# Substitutions in a minibinder against phosphoribosylglycinamide formyltransferase 1

Exposed leucines and valines lie among arginines and lysines on this largely helical site of phosphoribosylglycinamide formyltransferase 1 from Geobacteraceae. The chemical problem was to cover a greasy surface while accommodating the charges around it. All structures and binding changes described here came from computation, and none was measured.

Target sequence: MSTLSVVMVVSSDPSDIYFANQLARRLGAAAVVMEDQQVPVPMAKRVAKLGQKLLRPWEIPGLLRERRIVAEHVRRSSAIDRAGFGDDGYRLQLPDSCRVIRVSGKNSVNLPATVAAVRELAPDLLLLCGCSIVKQELLSVPRLGALNLHGGLAQKYRGVWTTLWAVVNREPEYVGATVHFVSAGIDDGDIIFQGRPGIEAGDDPESLYVKVVKLGVEMMVAAVGSLASGEVRRYRLEERGELYLSRMVTPAVLEKAWLAIEDGVIPAYLAAKNERDQPVVACMRGYFSP

The starting binder, 90 residues with three helices: MSDFSNLEDFDDFIEEIDIIASMSEEEQKEYFDEFVEKFDKNFEEKLKNAKGEKDREKILKQYKKYSEMVKIIIALDVELVKYYKENYGN

A model of the two together, with the target as the first chain:
Amino acid sequence: MSTLSVVMVVSSDPSDIYFANQLARRLGAAAVVMEDQQVPVPMAKRVAKLGQKLLRPWEIPGLLRERRIVAEHVRRSSAIDRAGFGDDGYRLQLPDSCRVIRVSGKNSVNLPATVAAVRELAPDLLLLCGCSIVKQELLSVPRLGALNLHGGLAQKYRGVWTTLWAVVNREPEYVGATVHFVSAGIDDGDIIFQGRPGIEAGDDPESLYVKVVKLGVEMMVAAVGSLASGEVRRYRLEERGELYLSRMVTPAVLEKAWLAIEDGVIPAYLAAKNERDQPVVACMRGYFSP
Amino acid sequence: MSDFSNLEDFDDFIEEIDIIASMSEEEQKEYFDEFVEKFDKNFEEKLKNAKGEKDREKILKQYKKYSEMVKIIIALDVELVKYYKENYGN
């Protein structure tokens, strides 16, 4: 079977390292572009920014409360990610033939040097997960275009942290993944596959996200296979979901997500699964069953 | 009306942890010492401006209470630095 040449563009998050490792084994890859999304700034500005947060004694109880919420979220999520992704989430384990291109800073995937390096590889496809928005200069490089794994059902949820937001909004039936062609907009290109993971009573926002990523890897393998055979089906996104921006995830939002779990949002969904799933399945396109 | 202007998001907290994690052990100590120093100076100024002994006692009680909270905030930041290094140190 003719094999398409792929370049992956990912962040350094555990989910994205998992994505890169799994797809490199299943599909091969000419390269992985890994974008470390931290913004380089002078140390003095970074330290000065930190110092501004502690201006008044009455702000200390609120700061402690927010720190506890964030620390607990990180502690829980790190444990779940480690169990779910294993070594594949924490070390790139790529064949020697796969080049690793490390770039630093938000939007660094779009820098001229990055674009030039990818162009020299002449890829058939870019496969995206969690990176900055790929702009036209890079998007035009692959012969067949770019596919993105989005951690949500794009008719309802676009943007970032969308698995968490489905839990916050108490509609876990909308937890799912979309593999789509990249367009000028955010998560609004033509859909190839959509799928929903099996939701279990013990799930929480991060265990659901691990399931979404694992399902998304399977969907991406299938999508590339469909492109390689010339049998890909494409579905236009007719209704664009709510856009969730990273700045919207405050400590209060994180707390709401975990409180929804404690309040029984998952058991309540499972008890009404058949009715609650009907409108979700009706809006999905390219339904993927593993 | 400006609900998001008064709240810090998760990325802001992670960026703070990243800055601390990039420091040497000596730089981290200096950073946390500076954090405590600013807190102490704020209360020293309040004591300097205290109006009588009852006001002074109230300020000292607040100082003791909030000093314990500051210690916990620092301990949580140290814990977060550890988790950050485990996720991005490889």

Each variant was built on the best design so far, the incumbent, and compared with it.

## Variant 1: I72E

I72E strengthened predicted binding and was carried forward. In binder helix 3, isoleucine had rested against target L64. Glutamate preserved that contact and added a salt bridge to target R68. Its methylenes and carboxylate probably suited this boundary between nonpolar and basic surface.

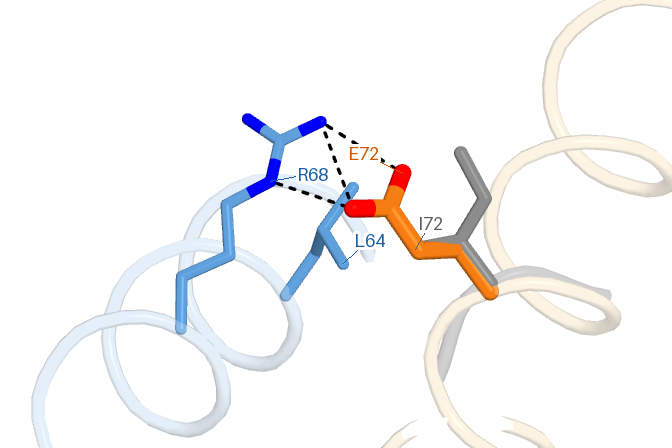
Binder I72E with target L64 and R68, showing the old side chain in gray, the new in orange and target residues in blue. The close-ups each come from a single predicted structure, whose polar contacts are dashed; the text goes by what most predictions agree on, which may be fewer bonds.

## Variant 2: E16R/E34K/D77M

E16R/E34K/D77M was far inferior by the score. Binder E16 and D77 had both formed salt bridges with target R67, while binder E34 only grazed target V47. The variant could not be placed reliably. Removing acids and adding cations near a basic surface was a plausible cause, though no substitution was isolated.

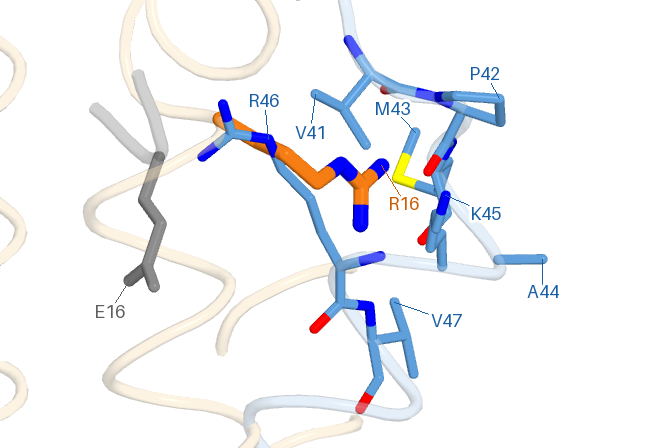
Binder E16R, overlaid on the incumbent's pose, with target V41 through V47.

## Variant 3: D9N/D18M

D9N/D18M was expected to enhance affinity and became the incumbent. Binder N9, in the loop before helix 1, lay against target R247 as aspartate had, and binder M18 turned a marginal contact with target Q38 into packing. The pose shifted: binder K38 met target L54, while binder E8 and E16 lost their salt bridges to target K53 and R67. Closer contact with Q38 may have helped, but the two substitutions could not be separated.

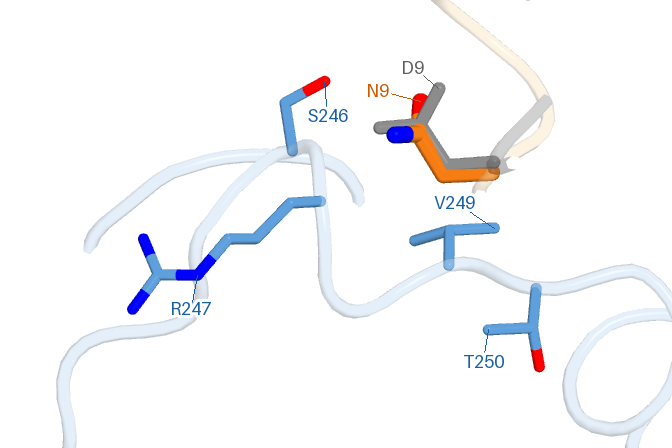
Binder D9N with target S246, R247, V249 and T250.

## Variant 4: D3G/L80K

Predicted binding was weaker with D3G/L80K. Binder position 3 had no lasting target contact in either form. In helix 3, L80 had covered target V74, whereas lysine lay against target A71, near the positive charge of R67. The pose moved, and repulsion and lost hydrophobic contact probably outweighed a restored bridge from binder E16 to target R67.

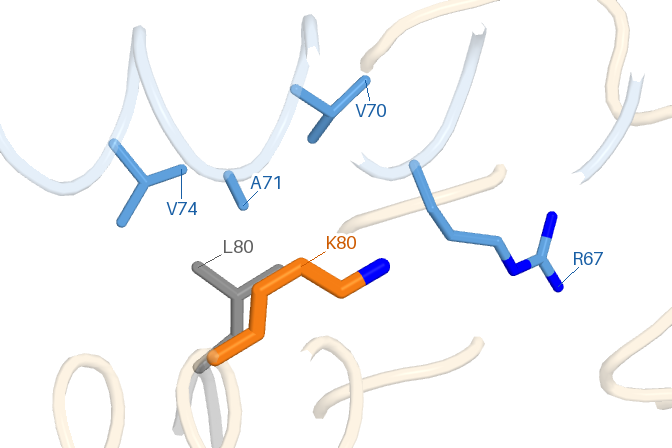
Binder L80K with target R67, V70, A71 and V74.

## Variant 5: F43H/V70A/D77H

F43H/V70A/D77H was expected to reduce affinity. Binder H43 gave up phenylalanine's contact with target P57, and binder A70 only brushed target I60, which valine had covered. Binder H77 offered target R67 a hydrogen bond in place of a salt bridge. Any of these losses could have mattered, even though binder E8 and E16 regained their bridges in the shifted pose.

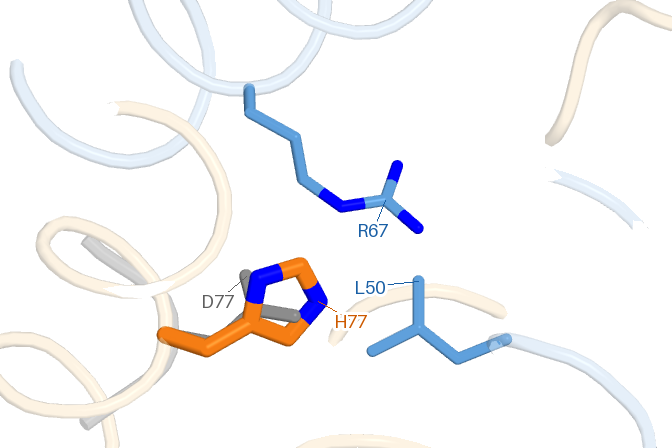
Binder D77H with target L50 and R67.

## Variant 6: N87K

N87K left predicted binding essentially unchanged and was not kept. Near the end of binder helix 3, a hydrogen bond to target R82 gave way to a salt bridge with target D13 and contact with P14, apparently an even trade.

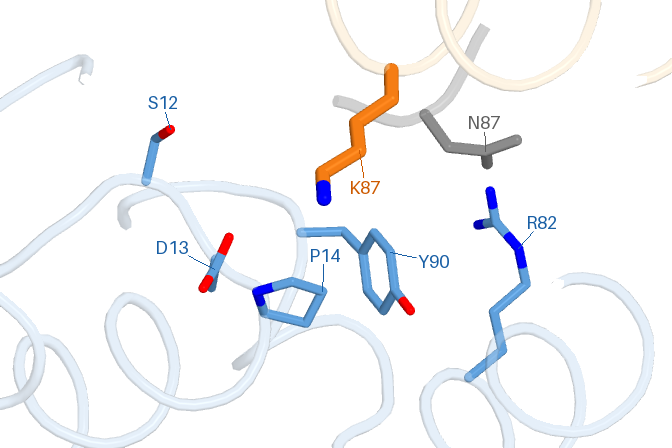
Binder N87K with target S12, D13, P14, R82 and Y90.

## Variant 7: D3R/V36S

By the score, D3R/V36S was level with the incumbent, which stayed. Neither binder position engaged the target steadily, before or after. As the pose shifted, binder L80 reached target A71 and binder K38 left target L54.

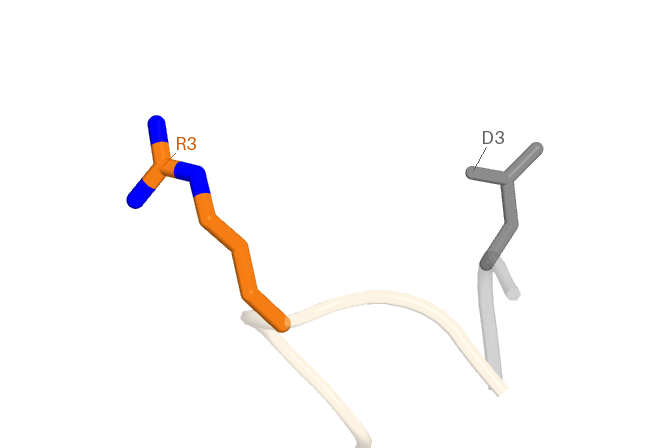
Binder D3R, with the old binder overlaid on the new pose and no target residue near enough to draw.

## Variant 8: L7F/F39S/D77E

L7F/F39S/D77E weakened predicted binding. Binder F7 found new contacts with target L63 and E66, and binder E77 preserved the bridge to target R67. In binder helix 2, however, serine at 39 no longer reached target I60. Uncovering that hydrophobic residue seemed the likeliest cost, although the other substitutions were not cleared.

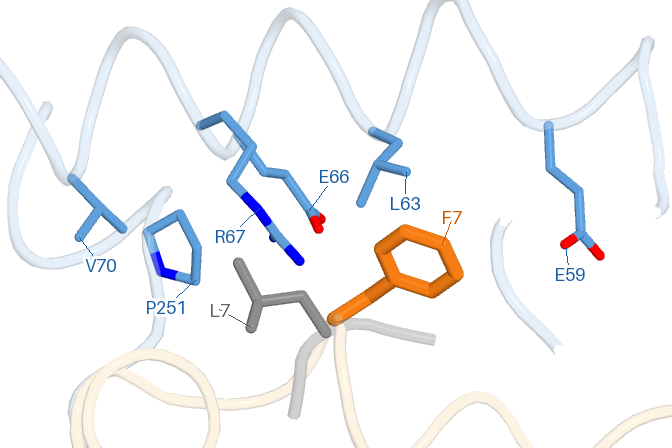
Binder L7F with target E59, L63, E66, R67, V70 and P251.

## Variant 9: E34D

E34D made no appreciable difference to expected affinity and was set aside. The binder's glutamate had skimmed target V47, and the shorter aspartate skimmed target G51, consistent with a peripheral position in helix 2.

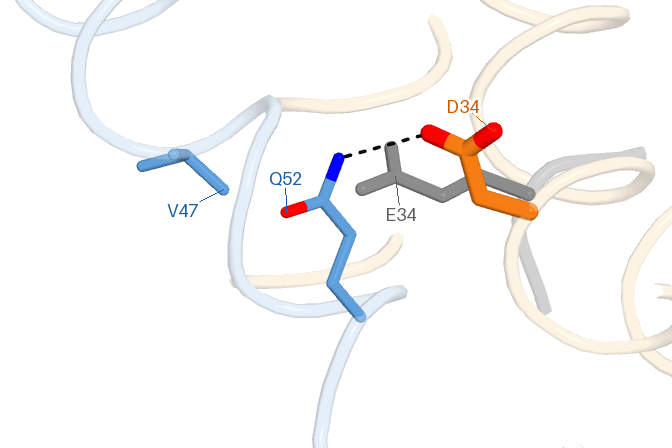
Binder E34D with target V47 and Q52.

## Variant 10: E16S/M18N

With E16S/M18N, predicted binding held steady and the incumbent remained. Binder E16 had been only loosely against target L50, so serine had little to lose. Binder N18 still packed against target Q38, suggesting that this contact did not require methionine.

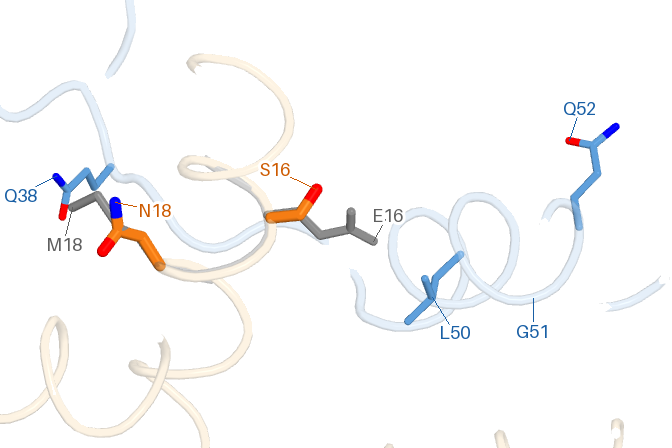
Binder M18N and E16S with target Q38, L50, G51 and Q52.

## Variant 11: E27P/E72F/Y83F

Predicted binding was much weaker for E27P/E72F/Y83F. No trustworthy pose emerged, leaving only the old contacts to interpret. Binder E72 had bridged to target R68, binder Y83 had covered target V74 and S78, and binder E27 had scarcely reached target R46. The lost bridge, the missing tyrosine hydroxyl or a proline disturbing helix 2 could each have contributed.

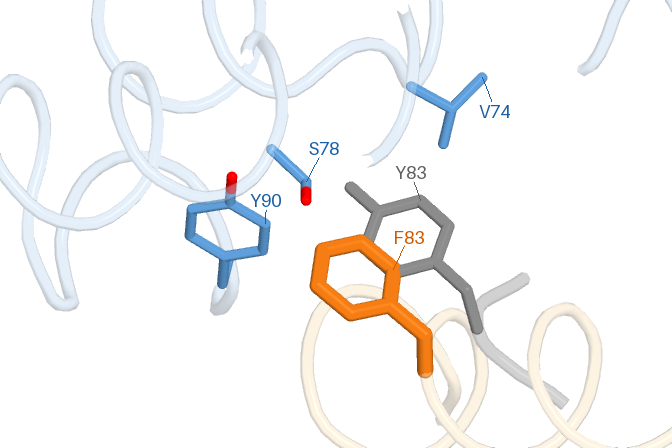
Binder Y83F, overlaid on the incumbent's pose, with target V74, S78 and Y90.

## Variant 12: F4L/S5Y

F4L/S5Y roughly tied with the incumbent by the score and was dropped. Both positions lay in the binder's N-terminal loop, without stable target contacts. Afterwards binder L4 remained free, and Y5 merely brushed target K49.

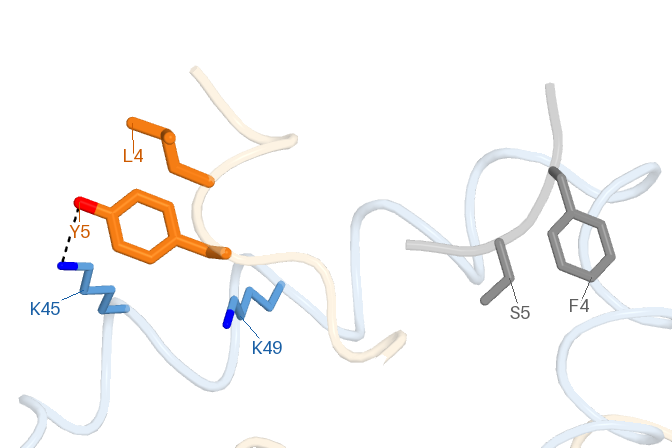
Binder S5Y and F4L with target K45 and K49, the old binder overlaid on the new pose.

## Variant 13: F4H/F35T/N90Q

F4H/F35T/N90Q was superior by the score and took over as the incumbent. In binder helix 2, F35 had leaned on target L55, whereas threonine met target L50. Binder N42 now packed against target L55 and hydrogen-bonded to its backbone, and binder E8 recovered its bridge to target K53. Binder Y31 and K38 left target L50 and L54, respectively.

Neither H4 nor Q90 of the binder contacted the target steadily. The smaller residue at 35 may therefore have let helix 2 settle more favorably, but it was not tested alone.

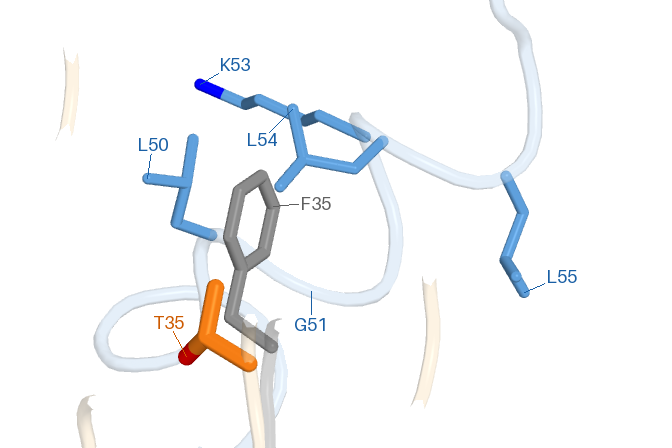
Binder F35T with target L50, G51, K53, L54 and L55.

## Variant 14: I19W/F43Y/N87A

Expected affinity was about the same after I19W/F43Y/N87A, which was not adopted. Binder W19 spread over target P40, M43 and R46 and hydrogen-bonded to the backbone of target V41. Binder Y43 stayed on target P57, while binder A87 forfeited the hydrogen bond to target R82. Gains and losses may have cancelled, but the contacts did not clearly explain the tie.

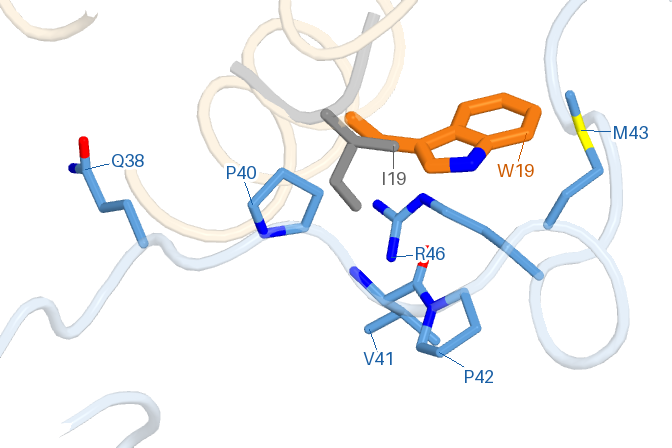
Binder I19W with target Q38, P40, V41, P42, M43 and R46.

## Variant 15: E8D/Y83W

E8D/Y83W was neutral by the score, so the incumbent stood. Shortening binder E8 removed its bridges to target K53 and R67, but also its unfavorable approach to target E66, perhaps offsetting the loss. Binder W83 stayed on target V74 and hydrogen-bonded to S78. Elsewhere, binder Y88 gained a hydrogen bond to target D13, and binder D11 lost hold of target W161.

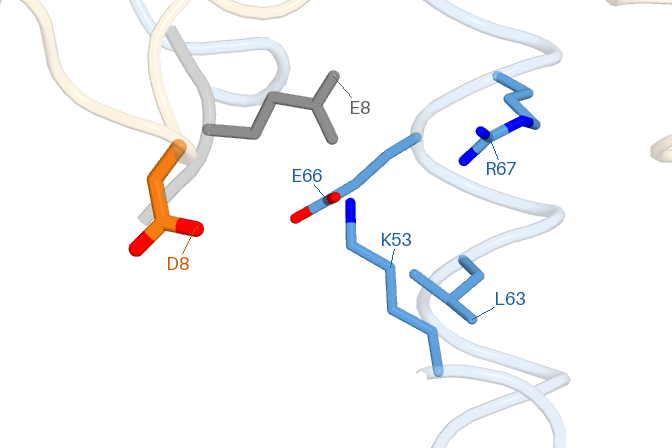
Binder E8D with target K53, L63, E66 and R67.

## Variant 16: F10Q/E72D/L76M

F10Q/E72D/L76M was inferior by the score. In binder helix 1, F10 had nestled among target V70, H73, V74, W161 and L254, with a backbone hydrogen bond to target V249. Glutamine kept only the V70 contact, and in the shifted pose binder D11 parted from target W161. Binder D72 and M76 retained their predecessors' contacts, making the lost aromatic ring the most likely cause.

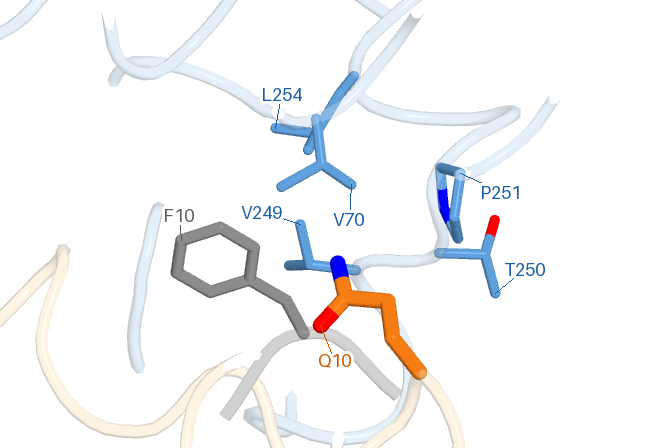
Binder F10Q with target V70, V249, T250, P251 and L254, the old binder overlaid on the new pose.

## Final design: F4H/D9N/D18M/F35T/I72E/N90Q

Variant 13, which included the substitutions of variants 1 and 3, was the best overall. Its predicted binding was far stronger than that of the start, and its interface was modelled with confidence.

Final sequence: MSDHSNLENFDDFIEEIMIIASMSEEEQKEYFDETVEKFDKNFEEKLKNAKGEKDREKILKQYKKYSEMVKEIIALDVELVKYYKENYGQ

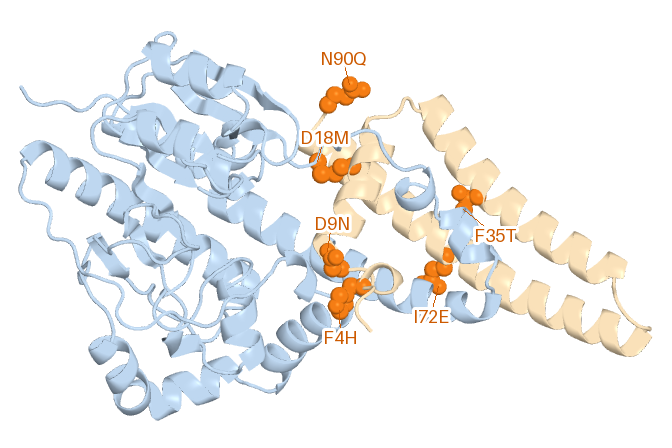
The final complex, with the target in pale blue, the binder in pale orange and side chains that differ from the start as orange spheres.

## What this target wants from a binder

The predictions favored a hydrophobic core of contacts. Binder F10 occupied the pocket around target W161, aromatics at binder 39, 43 and 66 covered target L54, P57, I60 and P61, and binder M69, V70, I73, L76 and L80 continued the strip along helix 3. Tyrosine at 43 and tryptophan at 83 were tolerated in combination with other changes.

Alongside that strip, the predictions favored acids facing target arginines. Binder E72 opposite target R68 was the only gain traced to a single substitution, and binder D77 and E79 paired similarly with target R67 and R75. Uncharged residues at binder 9 and 18 and threonine at 35 accompanied gains, without individual proof.

Variants fared worse when they put polar residues at binder 10, 39 or 43, placed a cation near target R67, or removed the acid at binder 72 or 77, although each carried other changes too. Substitutions at binder 3, 5, 34 and 87 showed no benefit, and added peripheral contacts did not reliably strengthen predicted binding.